Designing a minibinder against a DUF6176 family protein

The target is a DUF6176 family protein from an unclassified Halobaculum, or possibly one domain of it.

Target sequence: MADVVSTRERVEPGCEDRLREWMAEVKRRESEAMETLAHEGMVAEAAFLDEQPEATYLMYYMEAEDLDEVYEAFRSSPYEIDREHAAVVDEVLADDQPDEQPELLCHAVNGGAVDERDGGFSPGGVESDGAGSDGVESSGAESRESEDGADDE

Starting binder: SENSRMYRFLKKLDREDLLEFLSDMMEFAENMGDEEMYNDLLELYEEAEESEDLDETRKKVLEVIRKRGMRRFAMYYEAVWAQR

Here is the predicted structure of the unmutated complex.
Amino acid sequence: MADVVSTRERVEPGCEDRLREWMAEVKRRESEAMETLAHEGMVAEAAFLDEQPEATYLMYYMEAEDLDEVYEAFRSSPYEIDREHAAVVDEVLADDQPDEQPELLCHAVNGGAVDERDGGFSPGGVESDGAGSDGVESSGAESRESEDGADDE
Amino acid sequence: SENSRMYRFLKKLDREDLLEFLSDMMEFAENMGDEEMYNDLLELYEEAEESEDLDETRKKVLEVIRKRGMRRFAMYYEAVWAQR
């Protein structure tokens, strides 16, 4: 059973682009980032920038096999990217934070759908599974085939 | 501030739990190579071992968290604690 947690913390005004630049850097260093997730036993991690009229928030969703192991691994991490990430987060987050963090109400995982997805930093539109549903561009061809059928002529 | 979520969490820690938290912070500081932070935390650890009023020590720990880049570390520790 996975441990799931989310956080939501206010971003210091004017630091939004610094955070975007850092996350883009993490994506460019994907192989190093994926090594840290494997070392921690982190199943999935997502970061969101949530821009609201009153403030901008950095939100994390984290799913781990065992959150105690994630904590222990982070505490003793040998990876430079983890130290860099910590430094950026401390730079961009405001000192005043909400008193409460998000409460987990429900967590559901569709094992079949997850098994079909590539690991790593996959943007939408990556064609890792193209043979199944994407292989059918049939509407145009089948319409054309039916209308041009020799029997009609 | 004394009303912050992290301070309210620190108040839930008894002496042994606070000492454990400080020890974990020292390990993190050592891993970062930050000797100054490590020594500051060691002083707080020694204070916490003998203090009759831990609240003063908790406030100092909160300041270290805020000043020394310990927010992500503290977030992970609190998350683990909340699941126990």

Nothing here is measured: every structure and every outcome is a computed prediction.

1. The first candidate carries F28Y in the binder's second helix, where Phe28 lies against target Phe74 and Arg75. The calculation strongly favors it, and it becomes the incumbent, the design on which the next candidate is built and against which it is judged. Tyr28 touches the same two residues. Tyrosine keeps the ring and adds a hydroxyl, which may suit a partly polar surface, but no new contact explains so large a gain.

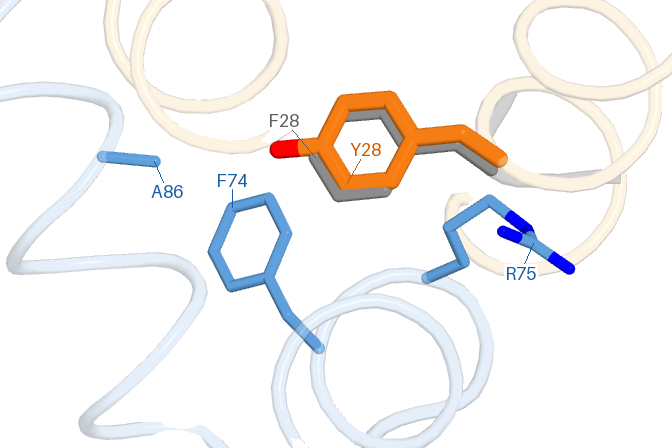
F28Y is shown with target Phe74, Arg75 and Ala86, with the old side chain in gray, the new one in orange and the target's residues in blue. Throughout, dashed lines are the polar contacts of just the one model drawn; the discussion ignores those that don't recur across predictions.

2. Next comes I65V+F73L. Binder Ile65, in the fourth helix, only grazes target Asp90, while Phe73, in the fifth, rests on target Tyr71, Phe74 and Arg75. The pair is favored and passes into the incumbent. Val65 has no lasting contact with the target, Leu73 keeps all three partners, and binder Met75 now reaches target Met62. A smaller hydrophobic group at 73 may let the helix settle more closely, though neither substitution can be credited alone.

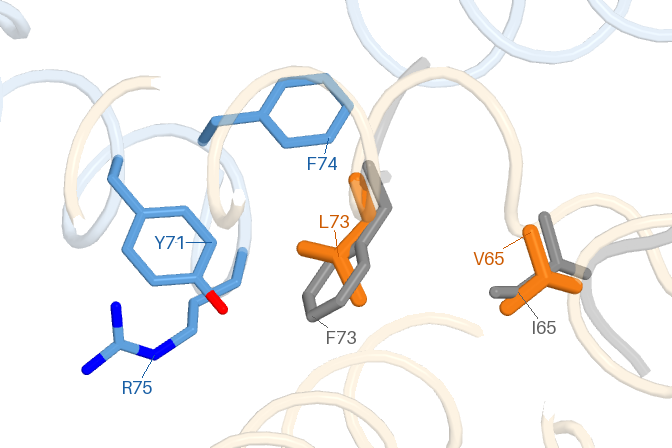
I65V+F73L is shown with target Tyr71, Phe74 and Arg75.

3. G69I+R71K+L73I alters a binder loop and the helix after it. Gly69 brushes target Asp90, and Leu73 sits on target Tyr71, Phe74 and Arg75. Binder Arg71 lies against target Asp90 and Leu93, hydrogen-bonds to the backbone of Leu93 and Ala94, and forms a salt bridge with Asp95. This candidate is strongly disfavored. No reliable placement on the target emerges, so there are no new contacts to interpret. Losing a flexible loop glycine or putting a beta-branched residue in a helix could each do harm, but the cause cannot be singled out.

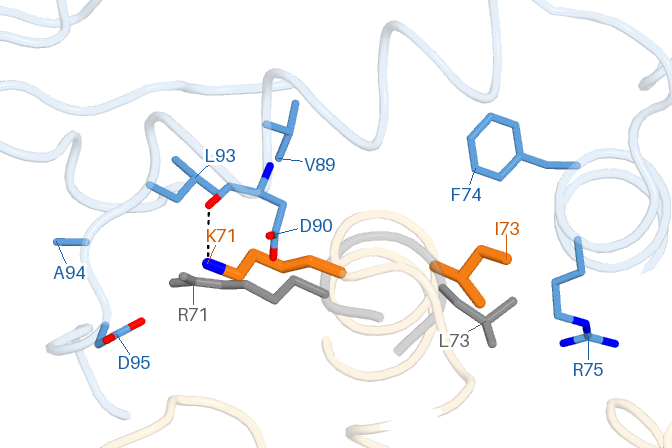
R71K and L73I are shown with target Phe74, Arg75, Val89, Asp90 and Leu93 to Asp95.

4. V80N changes a valine in the binder's fifth helix that nestles among target Leu67, Asp68 and Tyr71. The calculation comes down heavily against it. Asn80 hydrogen-bonds to Asp68 but loses touch with Leu67 and Tyr71. One polar bond is probably poor payment for that hydrophobic packing.

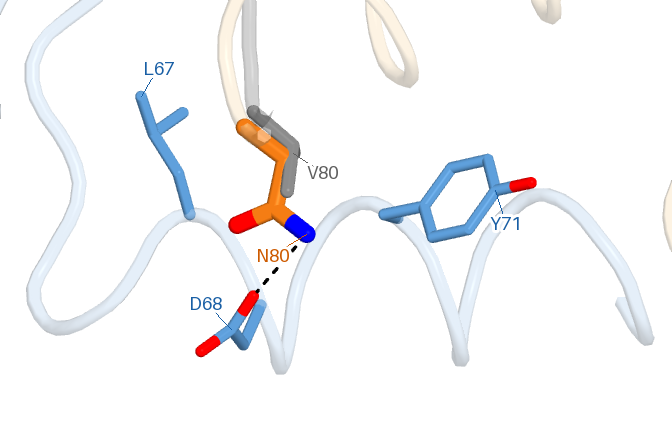
V80N is shown with target Leu67, Asp68 and Tyr71.

5. Y76L replaces a ring on the same binder helix that contacts target Met62, Val70, Tyr71 and Phe74. The result is neither favored nor disfavored, and the incumbent stays. Leu76 gives up Val70 but holds the other partners, which suggests that this site needs hydrophobic bulk more than an aromatic ring.

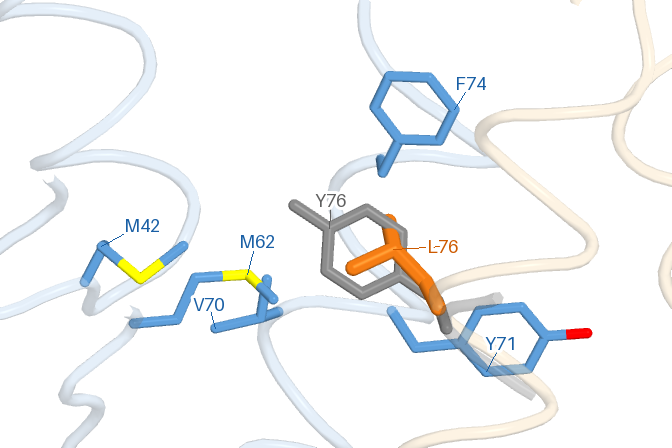
Y76L is shown with target Met42, Met62, Val70, Tyr71 and Phe74.

6. D24E lengthens an acid in the binder's second helix. Asp24 lies against target Tyr71 and Arg75, with a hydrogen bond to the first and a salt bridge to the second. The substitution is strongly disfavored. Glu24 keeps these interactions, but its charge comes close to target Glu72, and the binder shifts on the target. The extra methylene seems to carry the carboxylate too far, bringing repulsion and a poorer fit.

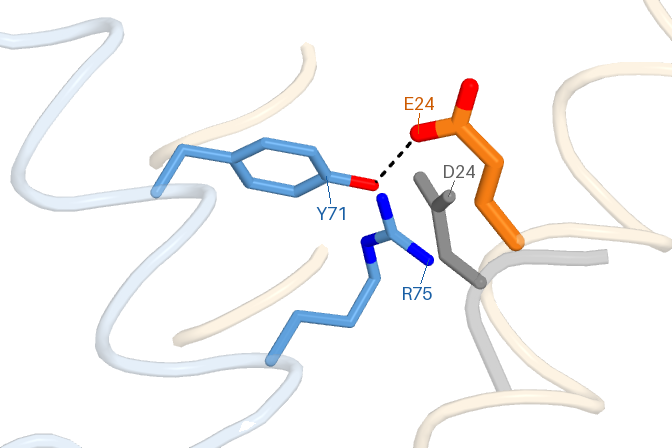
D24E is shown with target Tyr71 and Arg75.

7. In Q83L, the substitution falls at the end of the binder's fifth helix, where Gln83 touches only target Asp3. The calculation favors this candidate, which takes over as incumbent. Leu83 keeps Asp3 and adds target Val5 and Leu67, plausibly extending the hydrophobic patch beside binder Val80. Elsewhere, binder Arg5 gains a salt bridge to target Glu9 and backbone hydrogen bonds at target Gln97 and Asp99.

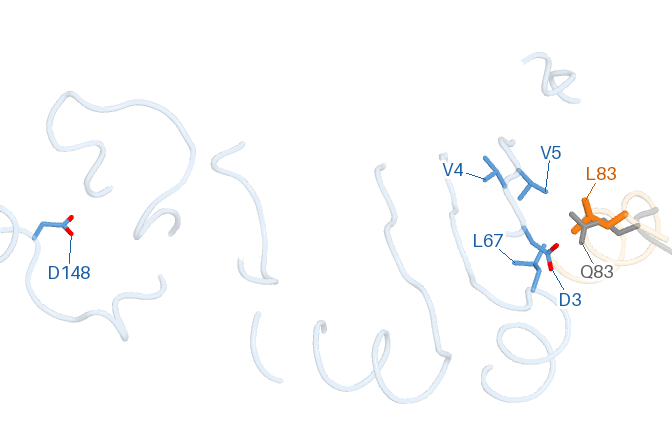
Q83L is shown with target Asp3, Val4, Val5 and Leu67.

8. N31L acts on the binder's second helix. Asn31 rests on target Arg75 and Ser76 and hydrogen-bonds to the backbone of Arg75 and Ser77. By a wide margin, the candidate is disfavored. Leu31 touches only Ser76, and binder Arg5 and Arg8 lose their hydrogen bonds to the target loop from Gln97 to Asp99. A leucine side chain cannot hydrogen-bond, so it probably leaves the backbone around target Ser77 without a partner.

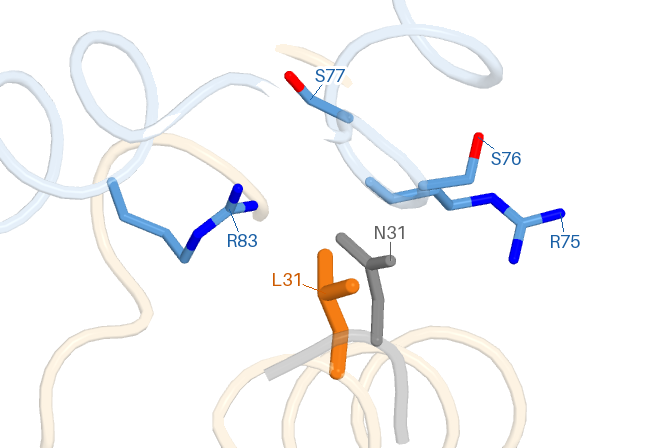
N31L is shown with target Arg75, Ser76, Ser77 and Arg83.

9. Y76L returns, now in a binder carrying Leu83, with Tyr76 still against target Met62, Val70, Tyr71 and Phe74. The calculation finds little to choose between candidate and incumbent, so tyrosine remains. Leu76 again keeps every partner except Val70, supporting the idea that either hydrophobic side chain serves here.

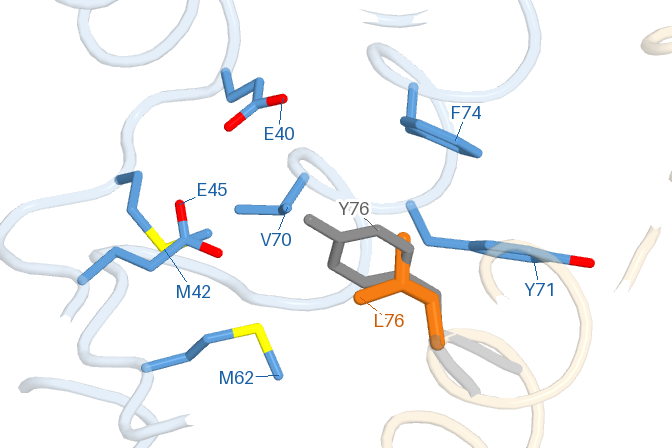
Y76L is shown with target Met62, Val70, Tyr71 and Phe74 among its neighbors.

10. R8K+R66K exchanges arginines in the binder's first and fourth helices. Arg8 hydrogen-bonds to the backbone of target Pro98 and pairs with Glu100, while Arg66 pairs with target Asp95. The outcome is about level, and the pair is not carried forward. Lys8 forms a salt bridge with target Asp99 instead, and Lys66 touches Asp95 without one. This acidic loop offers several partners, so keeping a positive charge may matter more than its exact placement.

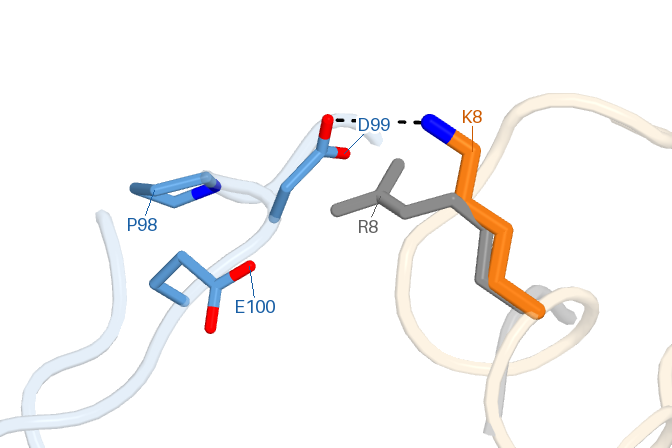
R8K is shown with target Pro98, Asp99 and Glu100.

11. E27R reverses a charge in the binder's second helix, where Glu27 forms a salt bridge with target Arg75. It is heavily disfavored by the calculation. Arg27 now puts a positive charge beside Arg75, and replacing attraction with repulsion is the likely cause.

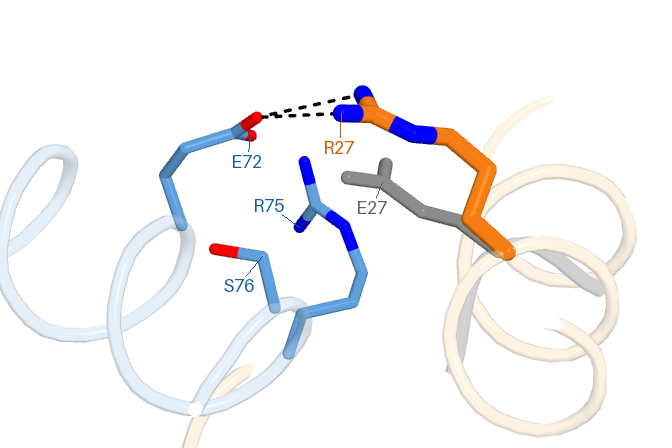
E27R is shown with target Glu72, Arg75 and Ser76.

12. With N31D, an acid of similar shape replaces the binder amide that hydrogen-bonds to the backbone of target Arg75 and Ser77. The calculation strongly disfavors it. Asp31 makes only glancing contact with target Arg75, Ser76 and Arg83, and both hydrogen bonds are gone. Aspartate, like leucine, lacks a side-chain donor, so both results suggest that the amide's hydrogen bonding is what counts.

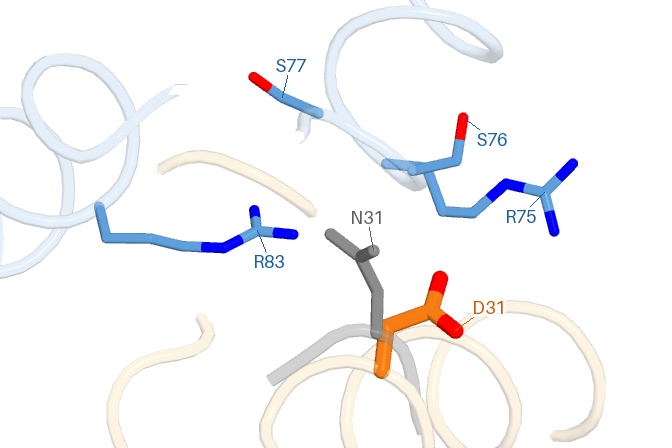
N31D is shown with target Arg75, Ser76, Ser77 and Arg83.

13. L83E puts an acid where binder Leu83 meets target Asp3, Val5 and Leu67. This candidate is sharply disfavored. Glu83 holds no consistent contact with the target, and the binder moves. A carboxylate is presumably unwelcome beside an aspartate and two hydrophobic side chains. Leucine thus fares better here than either glutamine or glutamate.

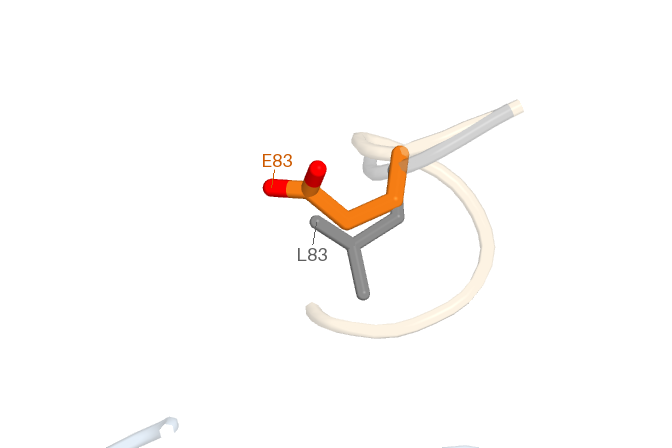
L83E is shown with the earlier binder superimposed on the new pose, and no target residue is near enough to draw.

14. D24F swaps in an aromatic ring for the binder aspartate that bonds to target Tyr71 and Arg75. The calculation weighs strongly against it and cannot place the binder with confidence. Phenylalanine can supply neither the hydrogen bond nor the salt bridge and may be too bulky, though without a dependable structure this remains an inference.

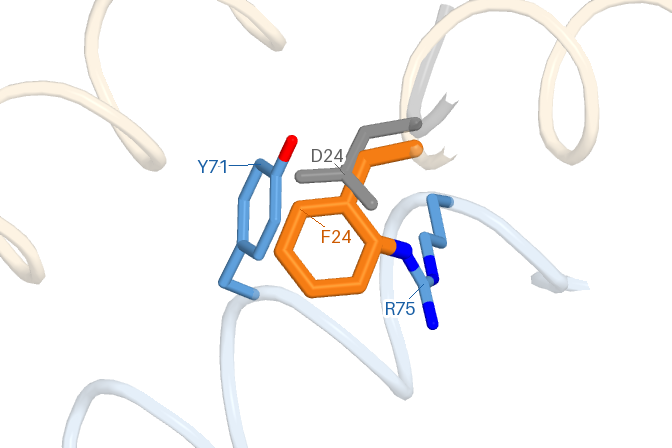
D24F is shown with target Tyr71 and Arg75.

15. D24E is tried in the Leu83 background, where binder Asp24 has the same bonds to target Tyr71 and Arg75. Once more it is strongly disfavored. Glu24 keeps the Tyr71 hydrogen bond and again approaches target Glu72, this time also losing the Arg75 salt bridge. Together, the variants at 24 suggest that both the charge and the short reach of aspartate matter.

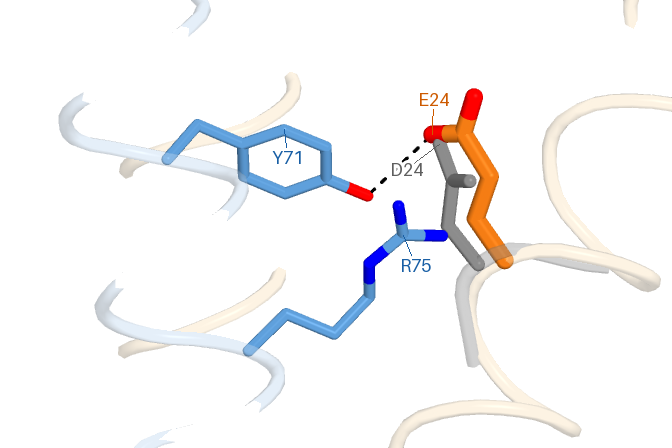
D24E is shown beside target Tyr71 and Arg75.

16. M32Y+R72N changes the binder's second and fifth helices. Met32 scarcely reaches target Arg83, whereas Arg72 forms a salt bridge with target Glu45 and lies along Tyr60, Phe74, His85 and Ala86. The combination is disfavored, and by a large margin. Tyr32 settles against Arg83, but Asn72 touches only target Phe74 and Val89, and the binder is displaced. Losing arginine's length and charge is a plausible cause, although the two substitutions are not tested separately.

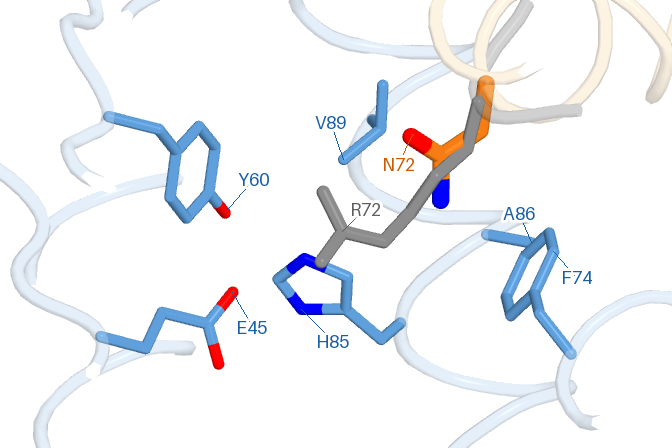
R72N is shown with target Glu45, Tyr60, Phe74, His85, Ala86 and Val89.

17. R66K+R71K+W81M spans the binder's fourth and fifth helices. Arg66 and Arg71 both pair with target Asp95, and Arg71 also hydrogen-bonds to target Asp90 and the backbone of Leu93 and Ala94. Trp81 has no persistent target contact. The calculation favors the set, and it becomes the incumbent. Lys66 touches Asp95 and pairs with target Asp96, Lys71 keeps the Asp95 salt bridge and bonds to the backbone of Asp90 and Leu93, and Met81 makes no lasting contact either. The lysines appear to suit this acidic stretch, but the contacts do not reveal which substitution brings the gain. Since Lys71 is accommodated here, suspicion in candidate 3 falls more on G69I or L73I.

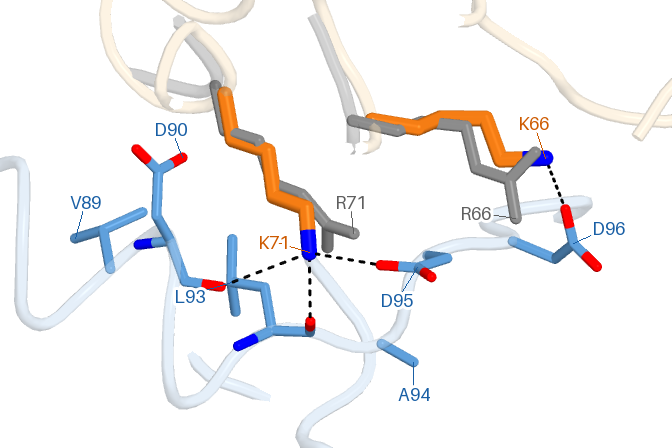
R66K and R71K are shown with target Val89, Asp90 and Leu93 to Asp96.

The best design overall is candidate 17, which carries F28Y, I65V, R66K, R71K, F73L, W81M and Q83L. The calculation strongly favors it over the starting binder and predicts its interface with confidence.

Final binder: SENSRMYRFLKKLDREDLLEFLSDMMEYAENMGDEEMYNDLLELYEEAEESEDLDETRKKVLEVVKKRGMKRLAMYYEAVMALR

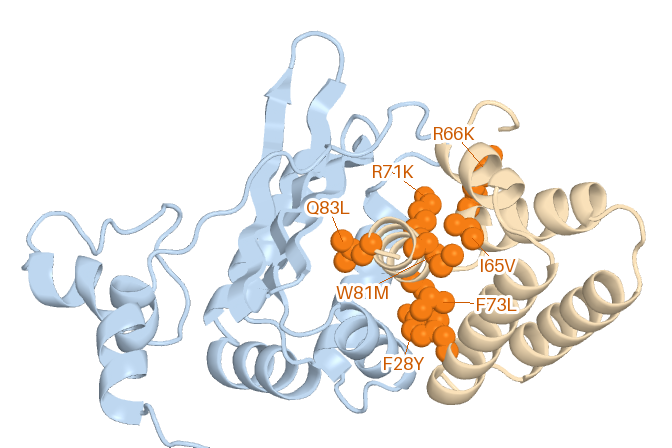
The final complex is shown with the target in pale blue, the binder in pale orange and the side chains that differ from the start as orange spheres.

For this target, the predictions favor a hydrophobic fifth helix laid across target Val5, Met62, Leu67, Tyr71 and Phe74. Binder position 73 accepts leucine, 76 takes tyrosine or leucine, 80 suits valine and 83 prefers leucine. Polar replacements at 80 and 83 are best avoided.

Around target Arg75, the predicted preferences are specific: a short aspartate at binder position 24, an acid at 27, tyrosine over phenylalanine at 28, and asparagine at 31 to bond with the target backbone. They argue against a longer or aromatic residue at 24, a positive charge at 27, and leucine or aspartate at 31.

Finally, the predictions favor keeping positive side chains at binder positions 5, 8, 66 and 71, facing the target's acidic loop from Asp95 to Glu100, with lysine tolerated at the last three. Arg72, which reaches target Glu45, and Gly69 also seem worth keeping, though the evidence for both comes only from combined substitutions.